# Mutations in an antibody Fv directed at an HMA domain-containing protein

Target, an HMA domain-containing protein: MEENNMKKKFKLQDLDCANCAAKMEEAIKKIEGVSDATVSFMAQKMTIEADDSRFDEIMKEVVSVCRKVEPDCVILL

Starting Fv, with heavy (HC) and light (LC) chains each numbered sequentially: VH: QVQLVQSGAEVKKPGASVKVSCKASGYGAFFWNINWVRQAPGQGLEWMGWIVLIQGATDYAQKVQGRVTMTADTSTSTAYMDLRSLRSDDTAVYYCARIPSDEDDIDEHVWGQGTTVTVSS VL: DIVMTQTPLSLSVTPGQPASISCKSSQSLLDDDGKTKLYWYLQKPGQPPQLLIYEVSNRFSGVPDRFSGSGSGTDFTLKISRVEAEDVGIYYCMQRLEYPLTFGQGTKVEIK

Predicted structure:
């Protein structure tokens, strides 16, 4: 199975602090299959580059880790 | 190919409730947000709310706040809209729609076929 | 809520003639990403709305080049260079800048 990466951009709603954005970014980067991630407080946006074949699984974990940092933040596609 | 497929038409009496389903298919559908929009006969389009499938987060239009509940089944990528305490002015075609926020995702733009809900005594 | 106002509400057009529909928003639709979140839909009789134009002027996949959009800020226009029988229906503008998503009242286009 050949590995391919997918890059997706998300708007964020109710991301209330820059430190929370940094924590979310760091937590997302630690997820297996994620090759890159950004969480911008100023832009209220997130970008995730990750293994295409596992992207749904990875997004479940992304939602989980983000909820631990900022439970009210909504990830919008 | 992206697609939204809705449940069939419903006929209800005032005071009843209706639950409309919207099954999403296509790459990435699992984490879409799904908008619900309705259209009364001969009228324009009215946004009712959205649900983020993977999170279950929702936002409802004020006109239906307190009467609507939107839920999702992540295992089947299916959104549900439950409208309670139906009135005759809830008679409408109910649409679910994927309306991406980012232009890079515009090929995900799609509307369901619509579900006619008729409320009559 | 952002109010979207369409004019005219009805248009009767001879086949092959141009048509023009105006949409005005109660506030600027320019988003912080530099894009203006104005969309145009056609709803043919008995069908769900179908996307024609996104972000003011971009044609959606499969939309003929006789459809064009323009405008900025609060004033937007949809043009059909030569109206065909298949273009009959109700045209809506929509803003996607903020929730609630809001639509114009619709412009019914008929062939005379």
């Amino acid at each position: 199975m050949e590995e391919n990466n997918m890059k997706k951009k998300f708007k964020l709603q109710d991301l209330d602090c820059a430190n929370c954005a940094a924590k979310m970014e760091e937590a997302i980067k630690k997820i297996e299959g994620v090759s890159d991630a950004t969480v911008s407080f100023m832009a209220q946006k997130m970008t995730i580059e990750a293994d295409d074949s596992r992207f749904d699984e990875i997004m479940k974990e992304v939602v989980s880790v983000c909820r631990k940092v900022e439970p009210d933040c909504v990830i919008l596609l | 190919q992206v697609q939204l497929v809705q449940s069939g038409a419903e006929v209800k009496k005032p005071g009843a409730s209706v639950k409309v389903s919207c099954k999403a298919s296509g790459y990435g559908a699992f984490f879409w947000n799904i908008n619900w929009v309705r259209q009364a006969p001969g009228q324009g389009l009215e946004w009712m709310g959205w649900i983020v499938l993977i999170q279950g987060a929702t936002d409802y239009a004020q006109k239906v706040q307190g009467r609507v509940t939107m839920t999702a089944d992540t295992s089947t990528s299916t959104a549900y809209m439950d409208l309670r305490s139906l009135r005759s002015d809830d008679t409408a075609v109910y649409y679910c729609a994927r309306i991406p926020s980012d232009e890079d995702d515009i090929d995900e733009h799609v509307w369901g076929q619509g579900t006619t809900v008729t409320v009559s005594s | 809520d952002i109010v979207m106002t369409q004019t005219p509400l009805s248009l009767s057009v001879t086949p092959g003639q141009p048509a023009s529909i105006s949409c005005k928003s109660s506030q600027s639709l320019l988003d912080d990403d530099g894009k203006t979140k104005l969309y145009w839909y056609l709803q043919k009789p008995g069908q769900p709305p179908q996307l024609l134009i996104y972000e003011v002027s971009n044609r959606f996949s499969g939309v003929p080049d006789r459809f064009s959009g323009s405008g900025s800020g609060t004033d937007f226009t949809l043009k059909i260079s030569r109206v065909e029988a298949e273009d009959v229906g109700i045209y809506y503008c929509m803003q996607r800048l903020e929730y609630p998503l809001t639509f114009g009242q619709g412009t019914k286009v008929e062939i005379k």

All structures and binding outcomes described here were predicted by computation, and none was measured experimentally.

## 1. HC positions 31 and 102

The candidate carrying HC p.Phe31Gly and HC p.Asp102Gln was predicted to bind worse than the starting Fv, which remained the reference. HC Phe31 in CDR-H1 had rested against target Phe55, Met59 and Leu77, and HC Asp102 in CDR-H3 against target Lys9. Uncovering that hydrophobic patch may have been costly, but the candidate could not be placed reliably and neither mutation was isolated.

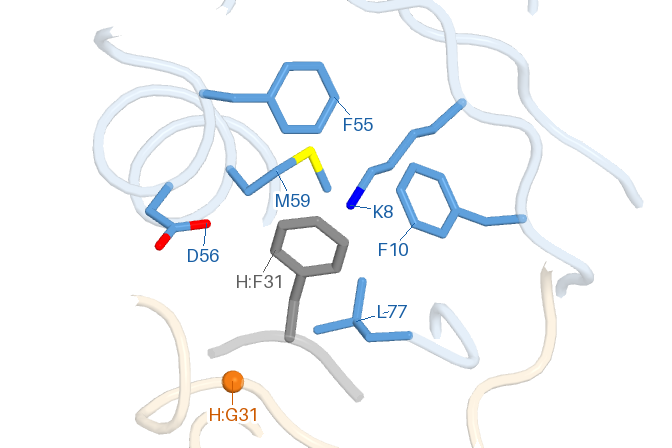
HC p.Phe31Gly near target Phe55, Met59 and Leu77, with the old residue gray, the new one orange and target residues blue. Each close-up shows one of several predicted models, with close polar atoms joined by dashes; the text goes by what most predictions agree on, which may be fewer bonds.

## 2. HC position 101

HC p.Ser101His gave a predicted gain and was carried forward. In CDR-H3, serine had only grazed target Leu76 and Leu77, whereas histidine packed against them and against target Lys11. The larger ring probably filled space left empty by serine.

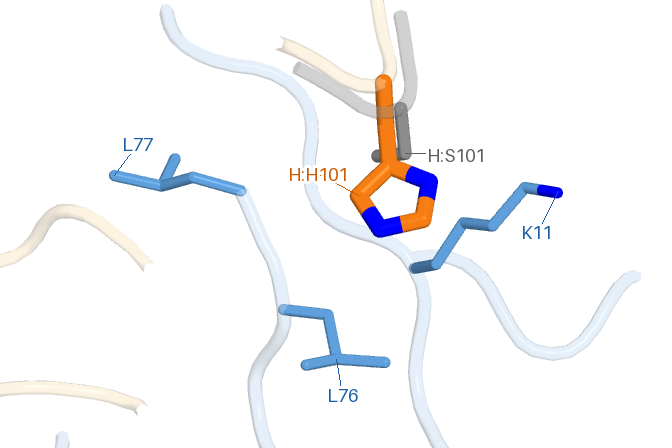
HC p.Ser101His with target Lys11, Leu76 and Leu77.

## 3. HC positions 30 and 54

Combining HC p.Phe30Lys with HC p.Ile54Val produced a large predicted loss. In the reference, HC Phe30 (CDR-H1) lay against target Asp56 and Lys60, and HC Ile54 (CDR-H2) against Met59, Lys60 and Val63 of the same target helix. No dependable pose emerged, so poorer nonpolar coverage of the helix remained an inference.

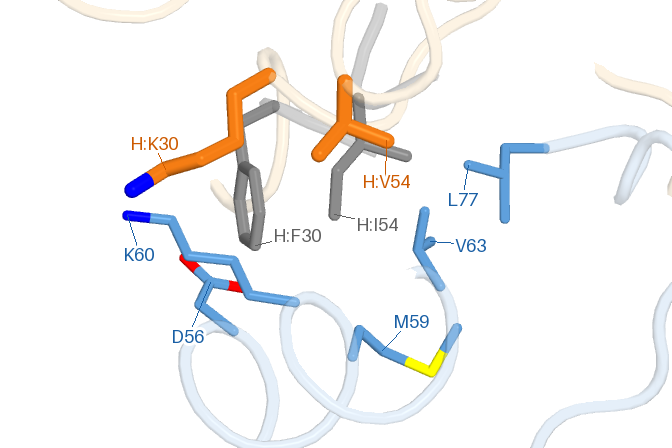
HC p.Phe30Lys and HC p.Ile54Val with target Asp56, Met59, Lys60 and Val63.

## 4. HC positions 54 and 104

With HC p.Ile54Val and HC p.Asp104Ser, the Fv was predicted to bind worse. The shorter valine kept only a faint contact with target Val63, and serine in CDR-H3 gave up the salt bridge to target Lys9. HC Tyr27 also lost a hydrogen bond to target Asp52. Either mutation could have been responsible.

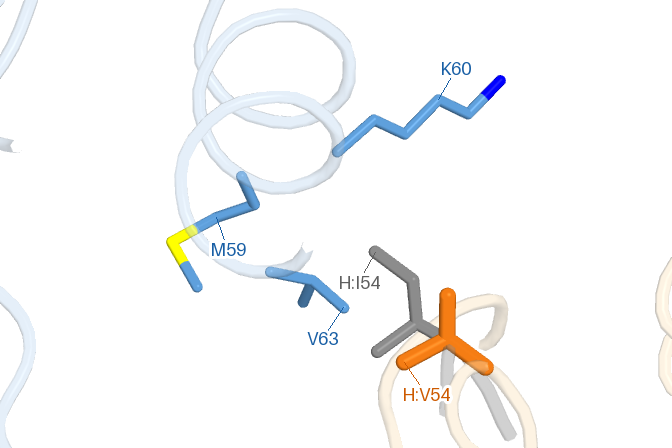
HC p.Ile54Val with target Met59, Lys60 and Val63.

## 5. HC positions 54 and 102

HC p.Ile54Asp together with HC p.Asp102Lys was predicted to bind far worse. The candidate's placement was uncertain. Judging from the reference, aspartate would have brought a charge beside hydrophobic target Met59 and Val63, while lysine would have faced the like charge of target Lys9.

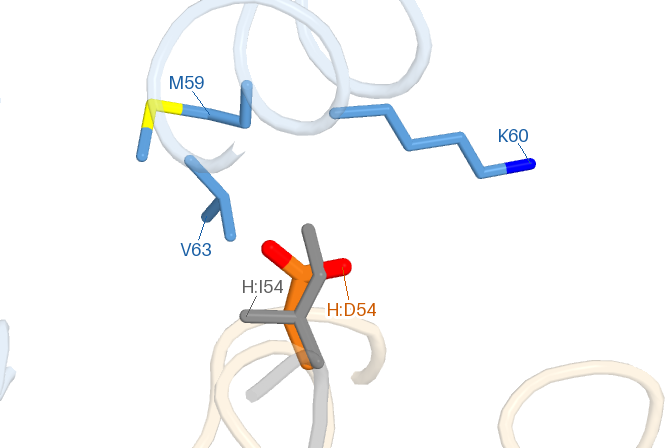
HC p.Ile54Asp overlaid on the reference pose, with target Met59, Lys60 and Val63.

## 6. HC positions 27 and 33

The CDR-H1 mutations HC p.Tyr27Met and HC p.Asn33Val yielded a predicted gain, and both entered the reference. Methionine stayed against target Met6 but lacked tyrosine's hydrogen bonds to target Asp52. Valine, like asparagine, contacted target Leu76 and perhaps suited that nonpolar neighbor better. HC Phe31 also reached target Asp56, and HC His101 hydrogen-bonded to the backbone of target Leu77. Neither mutation could be credited alone.

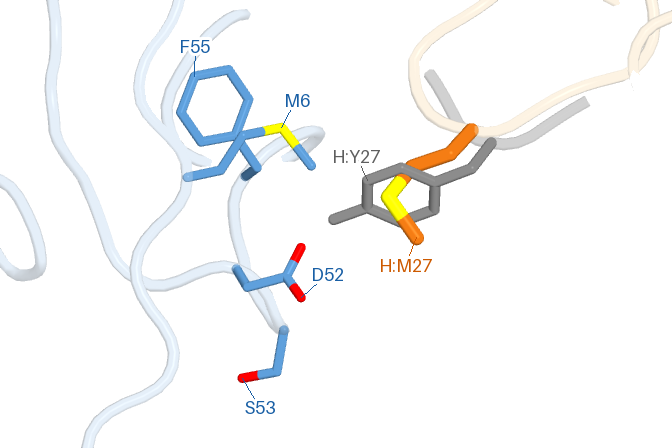
HC p.Tyr27Met with target Met6 and Asp52.

## 7. LC position 32

LC p.Asp32Met left predicted binding about the same and was not retained. This CDR-L1 position exchanged a marginal contact with target Lys45 for one with target Met42, suggesting that it contributed little in this reference. Elsewhere, LC Asp33 gained packing against target Lys45, while HC Gln55 lost its hydrogen bond to the backbone of target Cys73.

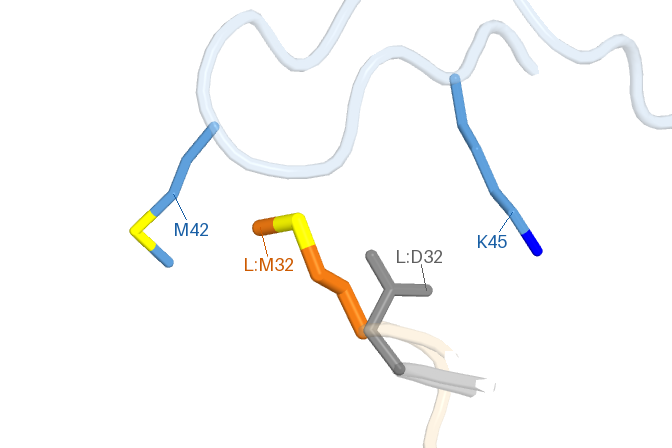
LC p.Asp32Met with target Met42 and Lys45.

## 8. HC position 54 and LC position 99

The candidate with HC p.Ile54Leu and LC p.Tyr99Phe was predicted to bind better and became the reference. Leucine preserved the packing against target Lys60 and Val63, and neither aromatic residue in CDR-L3 engaged the target consistently. HC His101 traded its contact with target Leu76 for one with Phe10, and its hydrogen bond moved from the target backbone at Leu77 to that at Lys9. LC Asp33 lost a salt bridge to target Lys45. These shifts did not clearly explain the gain.

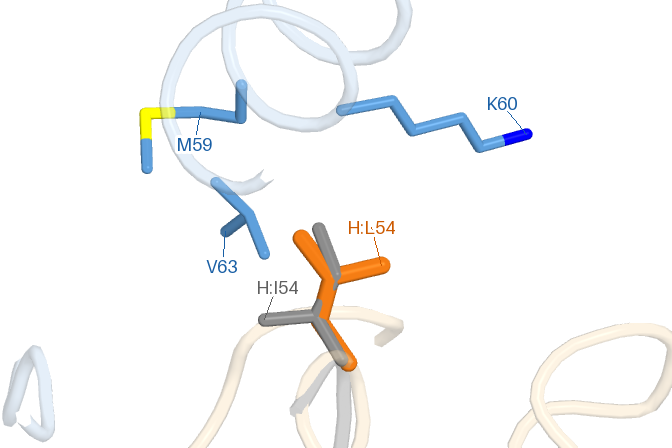
HC p.Ile54Leu with target Met59, Lys60 and Val63.

## 9. HC position 52

A predicted loss followed HC p.Val52Thr in CDR-H2. Both side chains merely brushed target Val74, Ile75 and Leu76, but nearby HC Trp50 lost its packing against target Val74. A hydroxyl may have been poorly suited to this hydrophobic strand.

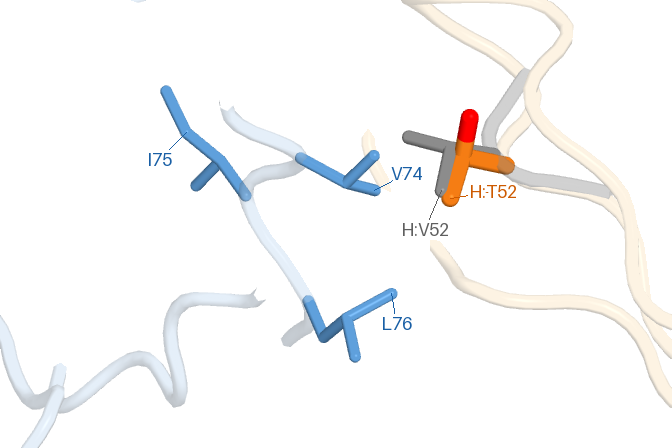
HC p.Val52Thr with target Val74, Ile75 and Leu76.

## 10. HC position 102 and LC position 32

Pairing HC p.Asp102Ser with LC p.Asp32Gly led to a large predicted loss. In the current reference, these aspartates formed salt bridges with target Lys9 and Lys45, respectively. Those bridges disappeared, as did the one between LC Asp31 and target Lys11, pointing to a poorer charge match with the target's lysines.

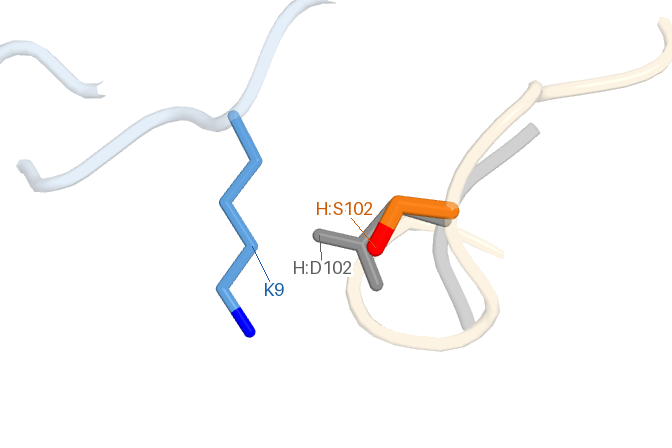
HC p.Asp102Ser with target Lys9.

## 11. LC position 32

On its own, LC p.Asp32Gly was predicted to bind far worse, so it could have accounted for the preceding result. The salt bridge to target Lys45 vanished, and HC His101 left target Phe10. Methionine had been tolerated here in an earlier reference that lacked this bridge. The bridge may since have become important, or glycine may have loosened the loop.

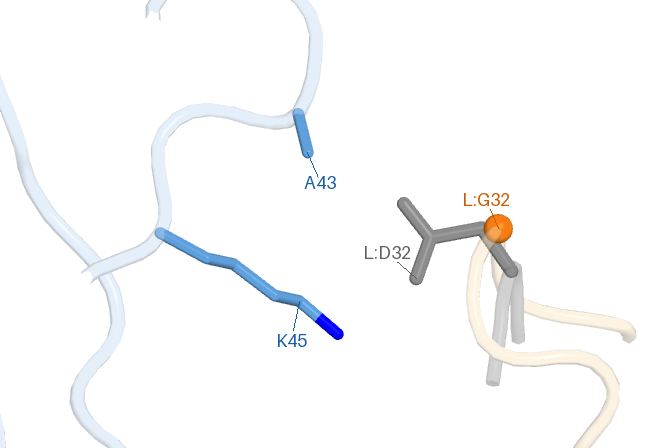
LC p.Asp32Gly with target Ala43 and Lys45.

## 12. HC position 52 and LC position 96

HC p.Val52Thr plus LC p.Arg96Asp gave a large predicted loss. Threonine again skimmed target Val74 to Leu76. Unlike arginine, which had no stable target contact, the CDR-L3 aspartate formed a salt bridge and a backbone hydrogen bond with target Lys11. However, HC Phe31 left target Phe55, and HC Gln55 and HC His101 lost hydrogen bonds to the target backbone at Cys73 and Lys9. Because threonine alone had cost less, the LC mutation probably deepened the loss despite its new contacts.

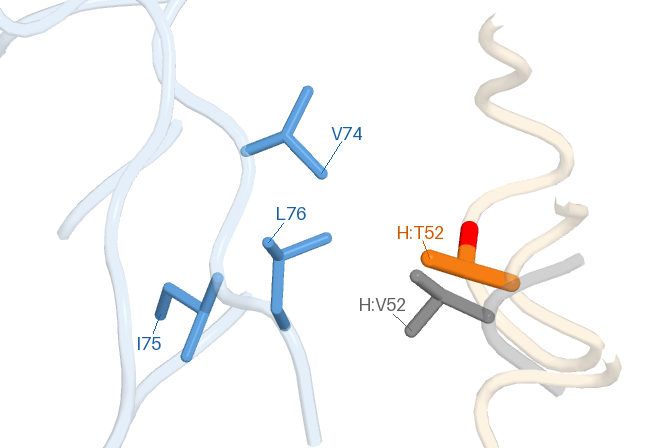
HC p.Val52Thr beside target Val74, Ile75 and Leu76.

## 13. HC positions 32 and 102

The Fv bearing HC p.Trp32Tyr and HC p.Asp102Ser was predicted to bind worse. Tyrosine in CDR-H1 settled against target Leu77, which tryptophan had scarcely reached, but serine no longer engaged target Lys9. The missing salt bridge may have outweighed the added packing.

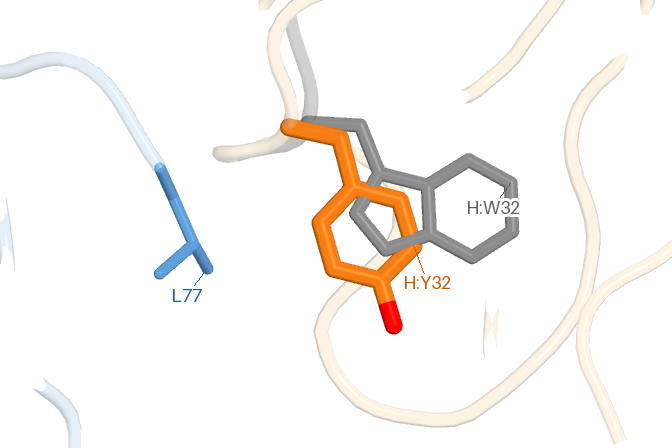
HC p.Trp32Tyr with target Leu77.

## 14. HC positions 102 and 105

The CDR-H3 mutations HC p.Asp102Ser and HC p.Asp105Ser brought a large predicted loss. They removed salt bridges to target Lys9 and Lys8, respectively, and HC His101 lost contacts with target Lys9, Phe10 and Leu77. Together, the acidic side chains appeared to hold the loop against this basic strand.

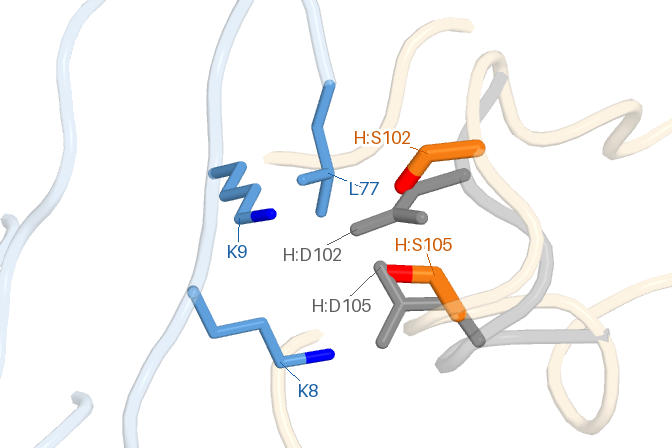
HC p.Asp102Ser and HC p.Asp105Ser with target Lys8, Lys9 and Leu77.

## 15. HC position 55

With HC p.Gln55Ile in CDR-H2, the candidate was predicted to bind far worse. Glutamine had lain against target Val63 and hydrogen-bonded to the target backbone at Cys73 and Ile75. An isoleucine side chain cannot form such bonds, which offered a likely explanation, although no trustworthy pose was available to support it.

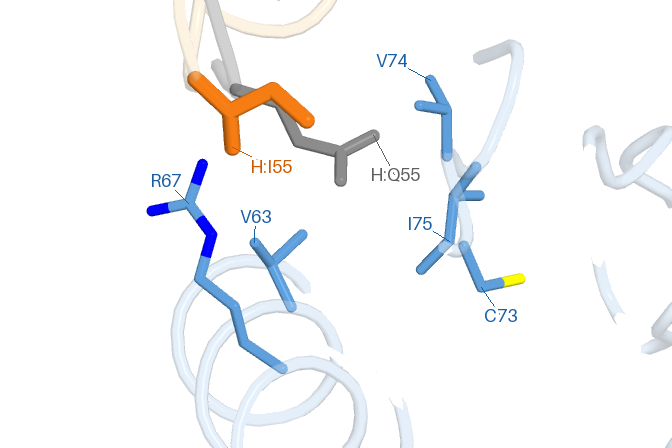
HC p.Gln55Ile with target Val63, Cys73 and Ile75.

## 16. HC position 108

HC p.Glu108Met in CDR-H3 caused a large predicted loss. Glutamate had formed a salt bridge with target Lys8, whereas methionine made no lasting contact. HC Arg98 also released target Leu77, and HC His101 lost its hydrogen bond to the backbone of target Lys9, suggesting that the charge pair steadied the wider loop.

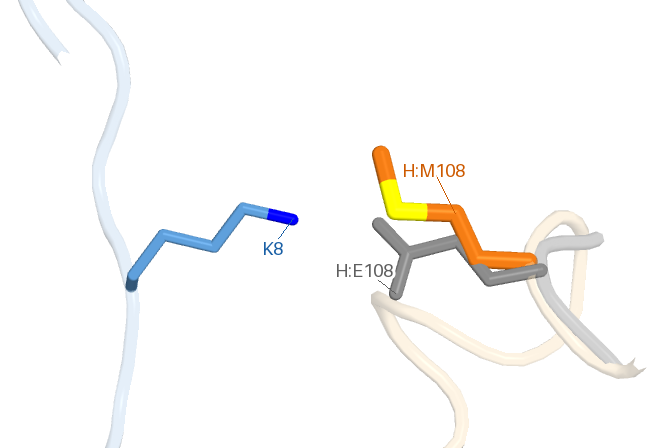
HC p.Glu108Met with target Lys8.

## 17. HC position 50

The HC p.Trp50Lys candidate was predicted to bind far worse. The CDR-H2 tryptophan had covered target Gln13, Val74 and Leu76, while lysine only grazed Gln13 and Leu76. A slender, charged side chain probably could not replace the broad ring, even with a new salt bridge between LC Asp33 and target Lys45.

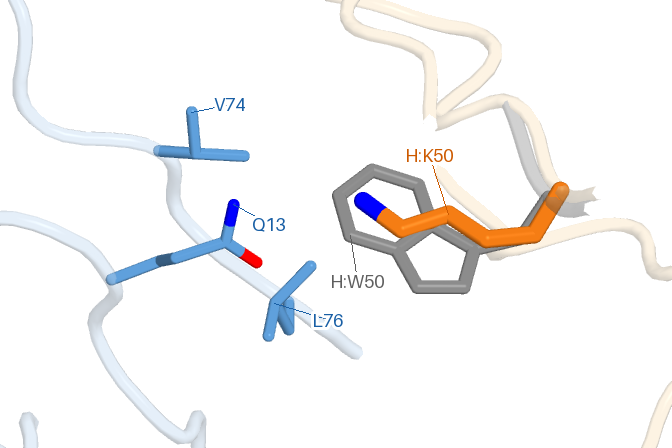
HC p.Trp50Lys with target Gln13, Val74 and Leu76.

## Final design and target preferences

Candidate 8 was the best overall, carrying HC p.Tyr27Met, p.Asn33Val, p.Ile54Leu and p.Ser101His with LC p.Tyr99Phe. It was predicted to bind far better than the starting Fv, and its interface was modelled with moderate confidence.

Final sequence: VH: QVQLVQSGAEVKKPGASVKVSCKASGMGAFFWVINWVRQAPGQGLEWMGWIVLLQGATDYAQKVQGRVTMTADTSTSTAYMDLRSLRSDDTAVYYCARIPHDEDDIDEHVWGQGTTVTVSS VL: DIVMTQTPLSLSVTPGQPASISCKSSQSLLDDDGKTKLYWYLQKPGQPPQLLIYEVSNRFSGVPDRFSGSGSGTDFTLKISRVEAEDVGIYYCMQRLEFPLTFGQGTKVEIK

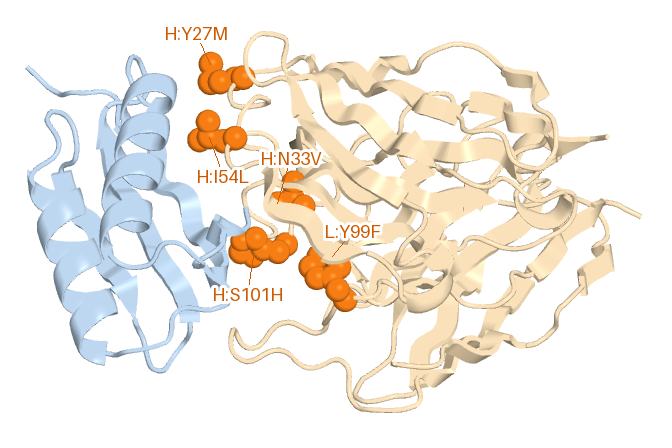
The final complex, with the target pale blue, the Fv pale orange and side chains that differ from the start as orange spheres.

The predictions favored bulky nonpolar side chains at HC 30, 31 and 54 along the target helix from Phe55 to Val63, and HC Trp50 and Val52 beside target Val74 and Leu76. They also favored HC Gln55 and His101, which, like HC Arg98, combined packing with hydrogen bonds to the target backbone. Acidic residues were preferred opposite target lysines: HC 105 and 108 at Lys8, HC 102 and 104 at Lys9, and LC 32 at Lys45, although only HC 108 and LC 32 were tested singly.

The predictions argued against shrinking the hydrophobic contacts or making them polar, removing those acids, and placing glycine at LC 32. A new salt bridge brought no predicted benefit when established contacts were lost alongside it.